Target, the tyrosine-protein kinase Wzc from a Gammaproteobacteria bacterium: MTLQQDKPLLLIDTADVRVAEFSLPPGQAGERHYHSNVSEYCYCLEGILSVTLEGCPRKTLSPGERQLIPAGVPHQVANTGEVSCRYLVVQGVGVFDFIRCADTTVSD

Starting antibody Fv, with VH and VL each numbered sequentially: VH: QVQLQQWGAGLLKPSETLSLTCAVYGGSISINLWSWIRQPPGKGLEWIGEILGTGLTDYNPSLKSRVTISVDTSKNQFSLKLSSVTAADTAVYYCARLFTDSKSEYHANWGQGTLVTVSS VL: DVVMTQSPLSLPVTPGEPASISCRSSQSLLQINGSSFLDWYLQKPGQSPQLLIYLGSNRASGVPDRFSGSGSGTDFTLKISRVEAEDVGVYYCMQLRQTPFTFGQGTKVEIK

Folding the sequences together gives this model.
């Protein structure tokens, strides 16, 4: 069992808007997933956060930088730095879901 | 202080698979990003790919179809396989830790390099 | 891919002279905090590359203060205020903004 992320701090959680802070230890990654109906901003607060959208190069974010993730786009975040990272996720407007992608990242 | 030591076969025939291993000392493989880089003789550096200690990989698109990077946490090691080699794959191969945060006292660490020659 | 272009590719120097190496990226490497995802390496003859400058302008541990990095966004400079004989080798810039991470072609510094 791998503990990939600390429990999120929910700041806003309504029927159609969600805002949460997450932490990732060094070398840890979230699951590859997408959201059917919501766009997401992923905003680095501390440390280094790398964000990969399907079909795009992985980008490195430093504190204050953000990445828009359109609805329906598979994505994955990872802490590629040497210290813990914190990041903010802003999702909306729409009904939230979390659709895990099968682990098919084998050399695509 | 992290140190990297690497090994593997240095002479291959065309179509064989290159296989190199890198051991990590002075730190846990599980908490960092680990890379392979190569340098053809007399030429510049090319990033091959990397692996997080949790197993997530990212590969240079130019090599992606032939590259596999793996981690063995029980041995504190990570490895490179490059299939279907040709003479163009002749290079010195380095394992490395490349990324460093601005506040870290830890800096990039490179293995000693392994010359891999693919016979023609 | 982010293309990194170095100039000059060959730089003969006399010890005691200053030296300057330019690196340009095809995309901005700038972070919001004003630093850039750009590192400089020196590869001395027969050795592995060693980090000199990280994140645009920070000297790595043990690197003499005659080395300095400057620039922002897409244009970067490594300066050696007074070249010493031990500074010979090939200098590379590398971007870490996005994968694949890419290097400049290298600048060979040698004593003339």

Every structure here was computed, and every outcome is a prediction drawn from a modelled interface rather than a measurement.

## Step 1: VH 58, VH 99 and VL 99

With VH Asp58Ile + VH Phe99Tyr + VL Thr99Ala, the modelled interface deteriorated sharply, and the starting design remained the parent sequence. VH Asp58 had formed a salt bridge with target Arg58, while VL Thr99 had packed against that arginine and hydrogen-bonded to its backbone. VH Phe99 had only grazed target Thr80.

The variant could not be placed reliably on the target. Removing both a carboxylate and a hydroxyl around target Arg58 was a plausible cause, although no edit was tested alone.

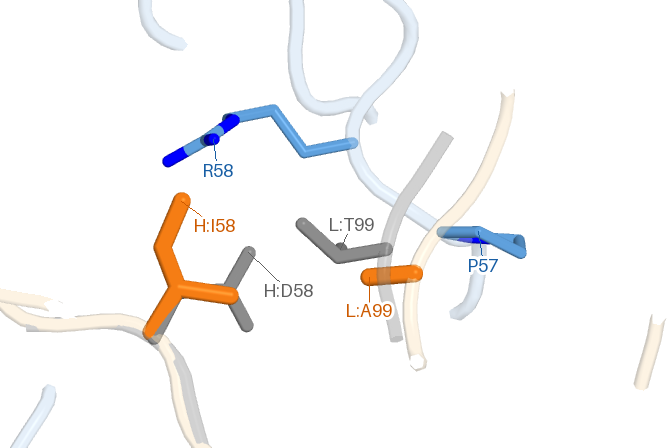
VL Thr99Ala and VH Asp58Ile are laid onto the earlier pose beside target Pro57 and Arg58, with old side chains gray, new ones orange and target residues blue. These views use one predicted model apiece and draw its polar contacts as dashes; a bond that most other predictions lack is treated as absent in the text.

## Step 2: VH 52 and VL 96

VH Leu52Trp + VL Leu96Ser caused a large deterioration and was discarded. VH Leu52 had rested against target Gly27 and Thr80, and the backbone of VL Leu96 had hydrogen-bonded to target Thr60. No dependable pose emerged for the variant. The bulky indole may not have fitted where leucine lay, or serine may have supported CDR-L3 less well.

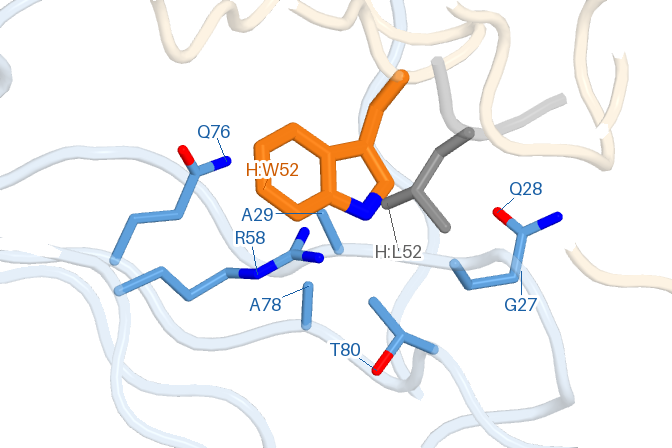
VH Leu52Trp is shown among target residues including Gly27, Gln76 and Thr80.

## Step 3: VH 30, 97 and 101

The modelled interface deteriorated after VH Ser30Arg + VH Arg97Thr + VH Asp101Gly, so the parent sequence stood. VH Ser30 and Arg97 had made only marginal contact, whereas VH Asp101 had packed against target Ile48 and Gly81 and hydrogen-bonded to the backbone of target Glu82. The new pose was too uncertain to interpret. Glycine would have removed the side chain and might have loosened CDR-H3, but the other edits could also have contributed.

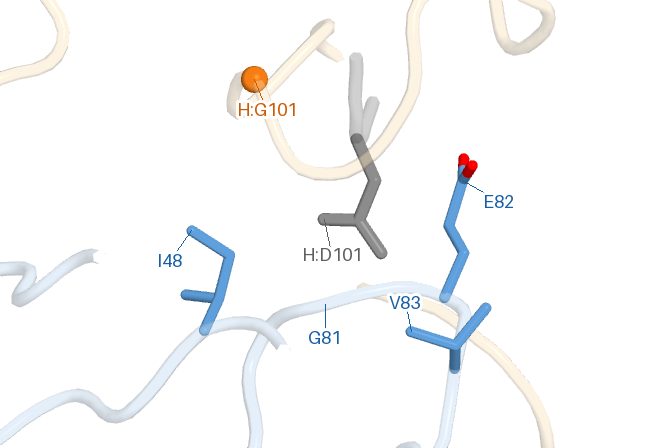
VH Asp101Gly is shown with target Ile48, Gly81, Glu82 and Val83.

## Step 4: VH 30

VH Ser30Ala left the modelled interface essentially unchanged and was not kept. Both side chains at this CDR-H1 position merely brushed target Pro26 and Gly27, suggesting that the hydroxyl contributed little. A backbone hydrogen bond appeared between VH Thr54 and target Thr2 without evident benefit.

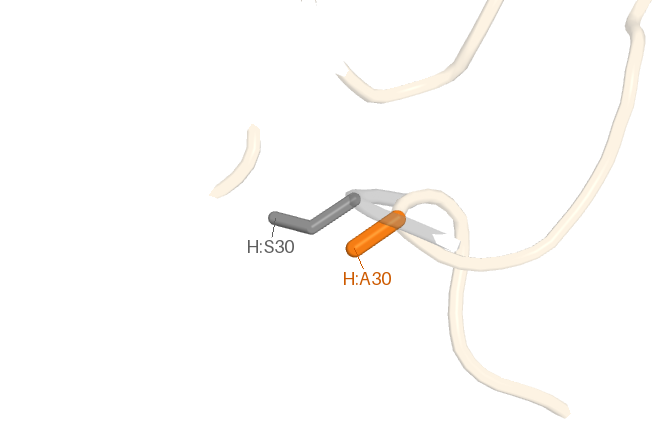
VH Ser30Ala is shown with no target residue near enough to draw.

## Step 5: VH 54

VH Thr54Ser improved the modelled interface and entered the parent sequence. In CDR-H2, threonine had hydrogen-bonded to the backbone of target Gly27. Serine kept that bond, added a backbone-to-backbone bond with the same glycine and packed against target Gln28. Shedding the methyl group while retaining the hydroxyl probably let the two loops fit more closely.

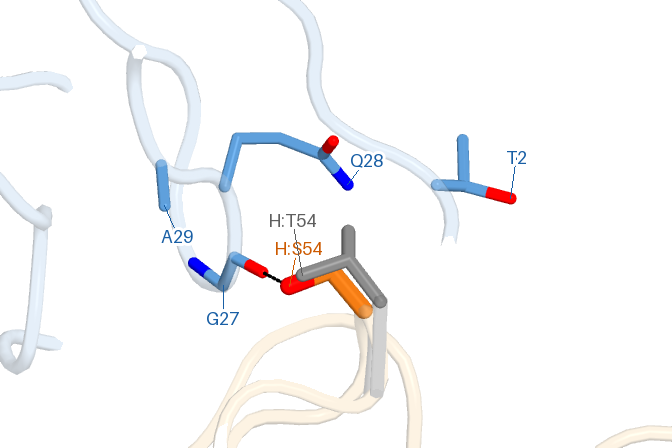
VH Thr54Ser is shown beside target Thr2, Gly27, Gln28 and Ala29.

## Step 6: VH 31

With VH Ile31Ser, the modelled interface improved, and the edit was carried forward. Isoleucine had packed against target Pro26, whereas serine only skimmed target Pro26, Gly27 and Gly81. These lighter contacts did not explain the gain. A hydrophobic, beta-branched residue may have been poorly suited to this part of CDR-H1.

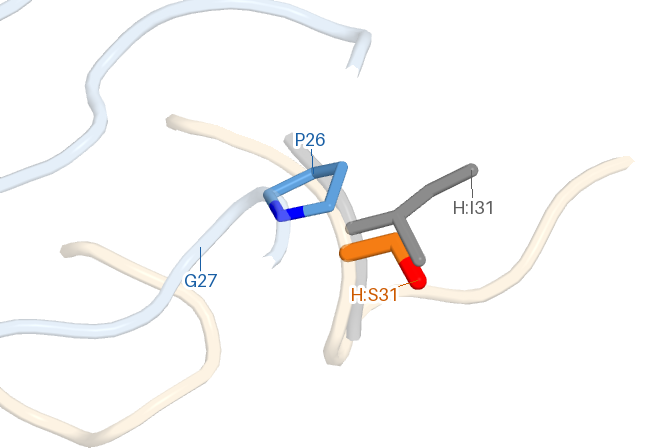
VH Ile31Ser is shown near target Pro26 and Gly27.

## Step 7: VH 101

VH Asp101Asn made the modelled interface deteriorate and was dropped. Like aspartate, asparagine lay against target Ile48 and Gly81 and hydrogen-bonded to the backbone of target Glu82. The edit removed a charge while nearly preserving shape, and the unchanged contacts offered no explanation for the loss.

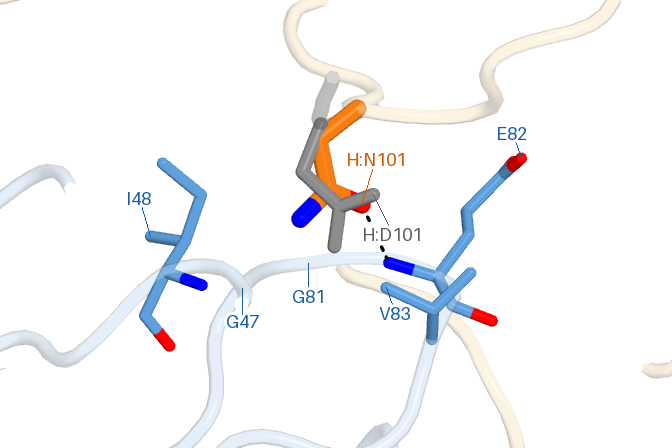
VH Asp101Asn is shown with target residues including Ile48, Gly81 and Glu82.

## Step 8: VL 31 and 32

VL Gln31Met + VL Ile32Ala improved the modelled interface, and both CDR-L1 edits joined the parent sequence. Methionine gave up glutamine's hydrogen bond and packing with target Ser62, retaining only glancing contact. Alanine preserved isoleucine's packing against target Gly64 and Glu65 and its backbone hydrogen bond to Glu65, so a large side chain appeared unnecessary there.

Elsewhere, VL Phe37 settled against target Ser62 and VH Thr100 bonded to the backbone of target Thr80, while VH Phe99 lost its packing with target Thr60. A small reseating might have produced the gain, which could not be assigned to either edit.

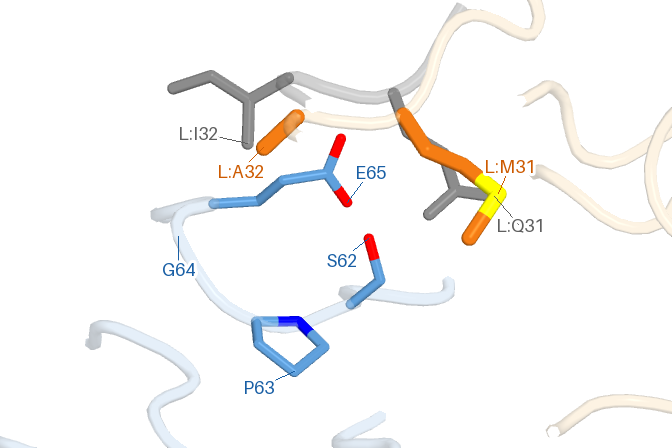
VL Gln31Met + VL Ile32Ala is shown along target Ser62, Pro63, Gly64 and Glu65.

## Step 9: VH 102

After VH Ser102Asn, the modelled interface held steady, and serine was retained. This CDR-H3 serine had lacked a consistent target contact, and asparagine scarcely reached target Glu82. VH Phe99 gained packing against target Ile48, perhaps offsetting the loss of VH Asp58's packing against target Arg58 and VH Thr100's bond to target Thr80.

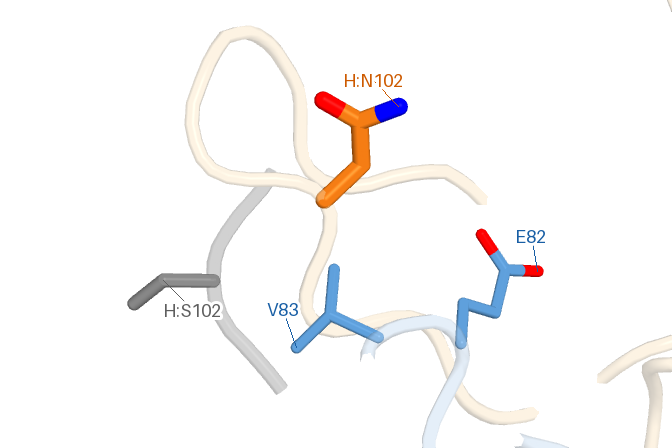
VH Ser102Asn is shown near target Glu82 and Val83, with the old binder laid onto the new pose.

## Step 10: VH 31

VH Ser31Arg made no appreciable difference to the modelled interface and was not adopted. Arginine restored packing against target Pro26, and VH Phe99 regained target Thr60, but VH Thr100 lost its bond to target Thr80. Since arginine did about as well as serine, size alone was unlikely to have been isoleucine's drawback. A preference for polarity, or against beta-branching, fitted all three residues better.

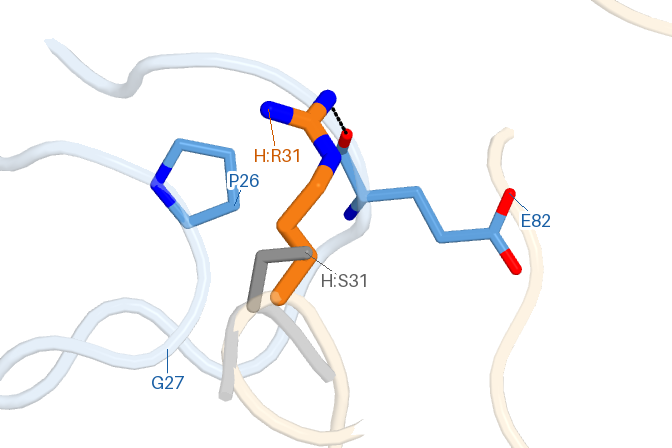
VH Ser31Arg is shown with target Pro26, Gly27 and Glu82.

## Step 11: VH 54 and VL 101

Under VH Ser54Glu + VL Phe101Tyr, the modelled interface deteriorated greatly, and neither edit was kept. Glutamate made no stable contact, forfeiting serine's hydrogen bonds to target Gly27 and its packing against target Gln28. Tyrosine, like phenylalanine, only grazed target Arg58 and Thr60. VH Thr100's bond to target Thr80 and VL Thr99's packing against target Arg58 also disappeared.

The contacts suggested that a long, charged side chain could not replace a small hydroxyl so close to the target backbone, though a contribution from tyrosine was not excluded.

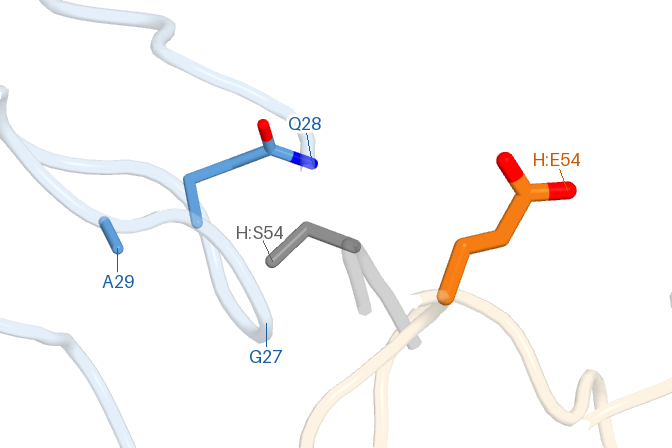
VH Ser54Glu is shown beside target Gly27, Gln28 and Ala29.

## Step 12: VH 33 and 101

The modelled interface improved with VH Leu33Ala + VH Asp101Arg, giving a new parent sequence. Alanine in CDR-H1 still packed against target Thr80. Arginine lost aspartate's packing against target Ile48 and its bond to the backbone of target Glu82, which it touched only lightly. VH Asp58's packing against target Arg58 and VH Thr100's bond to target Thr80 were also lost.

These contacts did not account for the improvement. A positive charge near target Glu82 might have helped, but simply neutralising the aspartate had been unfavourable in step 7, and the alanine could equally have been responsible.

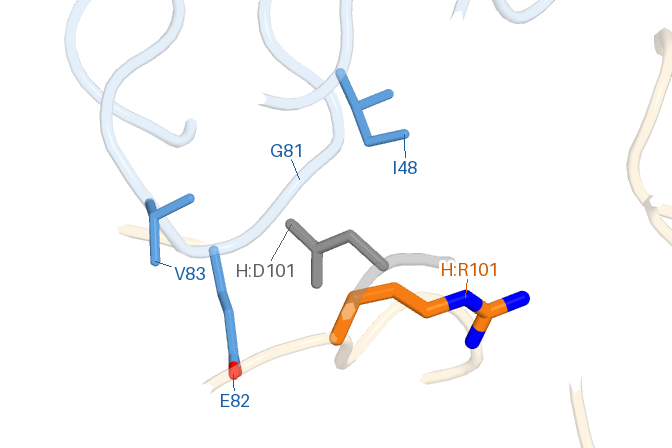
VH Asp101Arg is shown with target Ile48, Gly81, Glu82 and Val83.

## Step 13: VH 102

VH Ser102Asn, now next to VH Arg101, left the modelled interface much as it was, and the parent sequence stayed. Faint contact with target Glu82 and Val83 gave way to equally faint contact with target Pro63. In neither background did the amide find a hydrogen-bonding partner on the target.

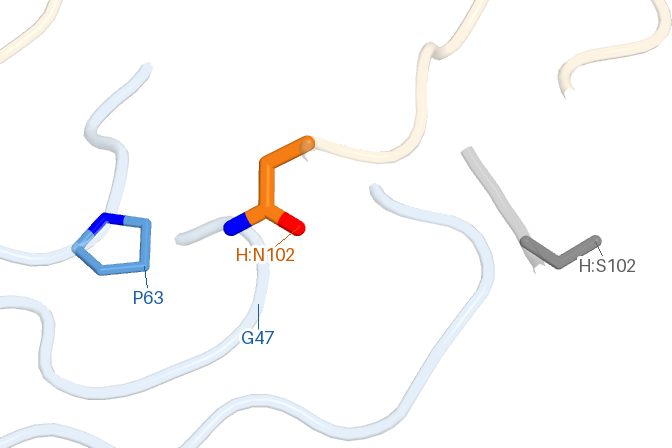
VH Ser102Asn is shown near target Gly47 and Pro63, with the old binder laid onto the new pose.

## Step 14: VH 32, 99 and 100

VH Asn32Ser + VH Phe99Gly + VH Thr100Leu improved the modelled interface, and all three edits were carried forward. Serine hydrogen-bonded to target Glu82, which asparagine had hardly reached. Glycine surrendered phenylalanine's packing against target Ile48 and Thr60. Leucine took over the Ile48 contact and replaced threonine's hydrogen bond to target Glu82 with a backbone-to-backbone one.

VH Arg97 also gained packing against target Glu82, and VH Ser102 against target Pro63. Glycine may have let CDR-H3 rearrange so that leucine met a hydrophobic partner, but only the combination was tested.

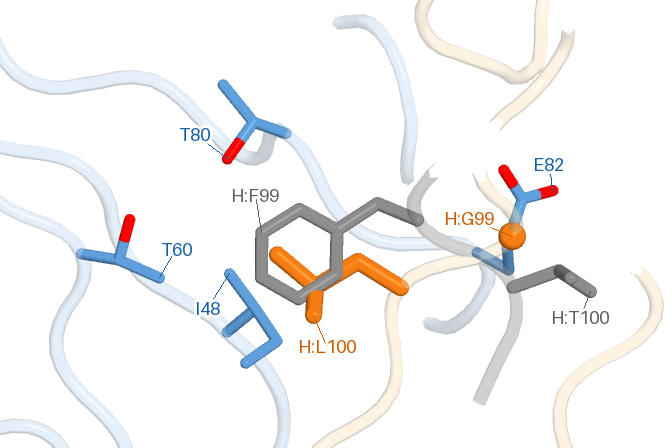
VH Phe99Gly and VH Thr100Leu are shown with target Ile48, Thr60, Thr80 and Glu82.

## Step 15: VH 97

With VH Arg97Lys, the modelled interface was about the same, and arginine stayed. Lysine kept the salt bridge to target Glu82 but not arginine's packing against it. Positive charge therefore seemed to matter more here than the shape of the guanidinium group.

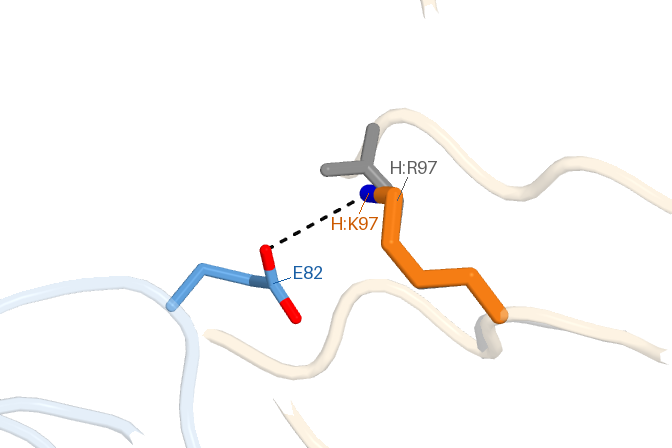
VH Arg97Lys is shown beside target Glu82.

## The resulting design

The best design came from step 14: VH: QVQLQQWGAGLLKPSETLSLTCAVYGGSISSSAWSWIRQPPGKGLEWIGEILGSGLTDYNPSLKSRVTISVDTSKNQFSLKLSSVTAADTAVYYCARLGLRSKSEYHANWGQGTLVTVSS VL: DVVMTQSPLSLPVTPGEPASISCRSSQSLLMANGSSFLDWYLQKPGQSPQLLIYLGSNRASGVPDRFSGSGSGTDFTLKISRVEAEDVGVYYCMQLRQTPFTFGQGTKVEIK

It carried VH Ile31Ser + Asn32Ser + Leu33Ala + Thr54Ser + Phe99Gly + Thr100Leu + Asp101Arg and VL Gln31Met + Ile32Ala. Its modelled interface was greatly improved over the start and was predicted with confidence.

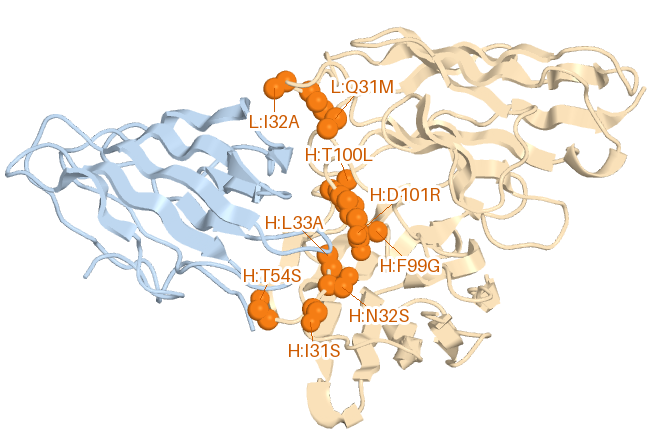
The final complex is shown with the target pale blue, the binder pale orange and side chains that differ from the start as orange spheres.

## What the predictions favoured

Along target Pro57 to Glu65, the favoured designs kept complementary charges and backbone pairing. Acidic VH Glu50 and Asp58 met target Arg58, basic VL Arg97 met target Glu65, and VL 96, 97 and 99 made backbone hydrogen bonds with target Arg58 or Thr60. Aromatic VL Phe37 supplied packing, and alanine sufficed at VL 32.

Around target Pro26 to Ala29, the predictions favoured a small hydroxyl at VH 54 and serine or arginine over isoleucine at VH 31, with leucines retained at VH 52 and 56. Target Glu82 was best served by a positive charge at VH 97, a hydroxyl at VH 32 and the backbone of VH Leu100, whose hydrophobic side chain met target Ile48. The latter two residues arrived together with VH Gly99.

Asparagine in place of VH Asp101 was disfavoured on its own. The other changes to avoid were inferred from combined edits: stripping the polar partners of target Arg58, placing a bulky ring at VH 52, and putting a long acidic side chain at VH 54.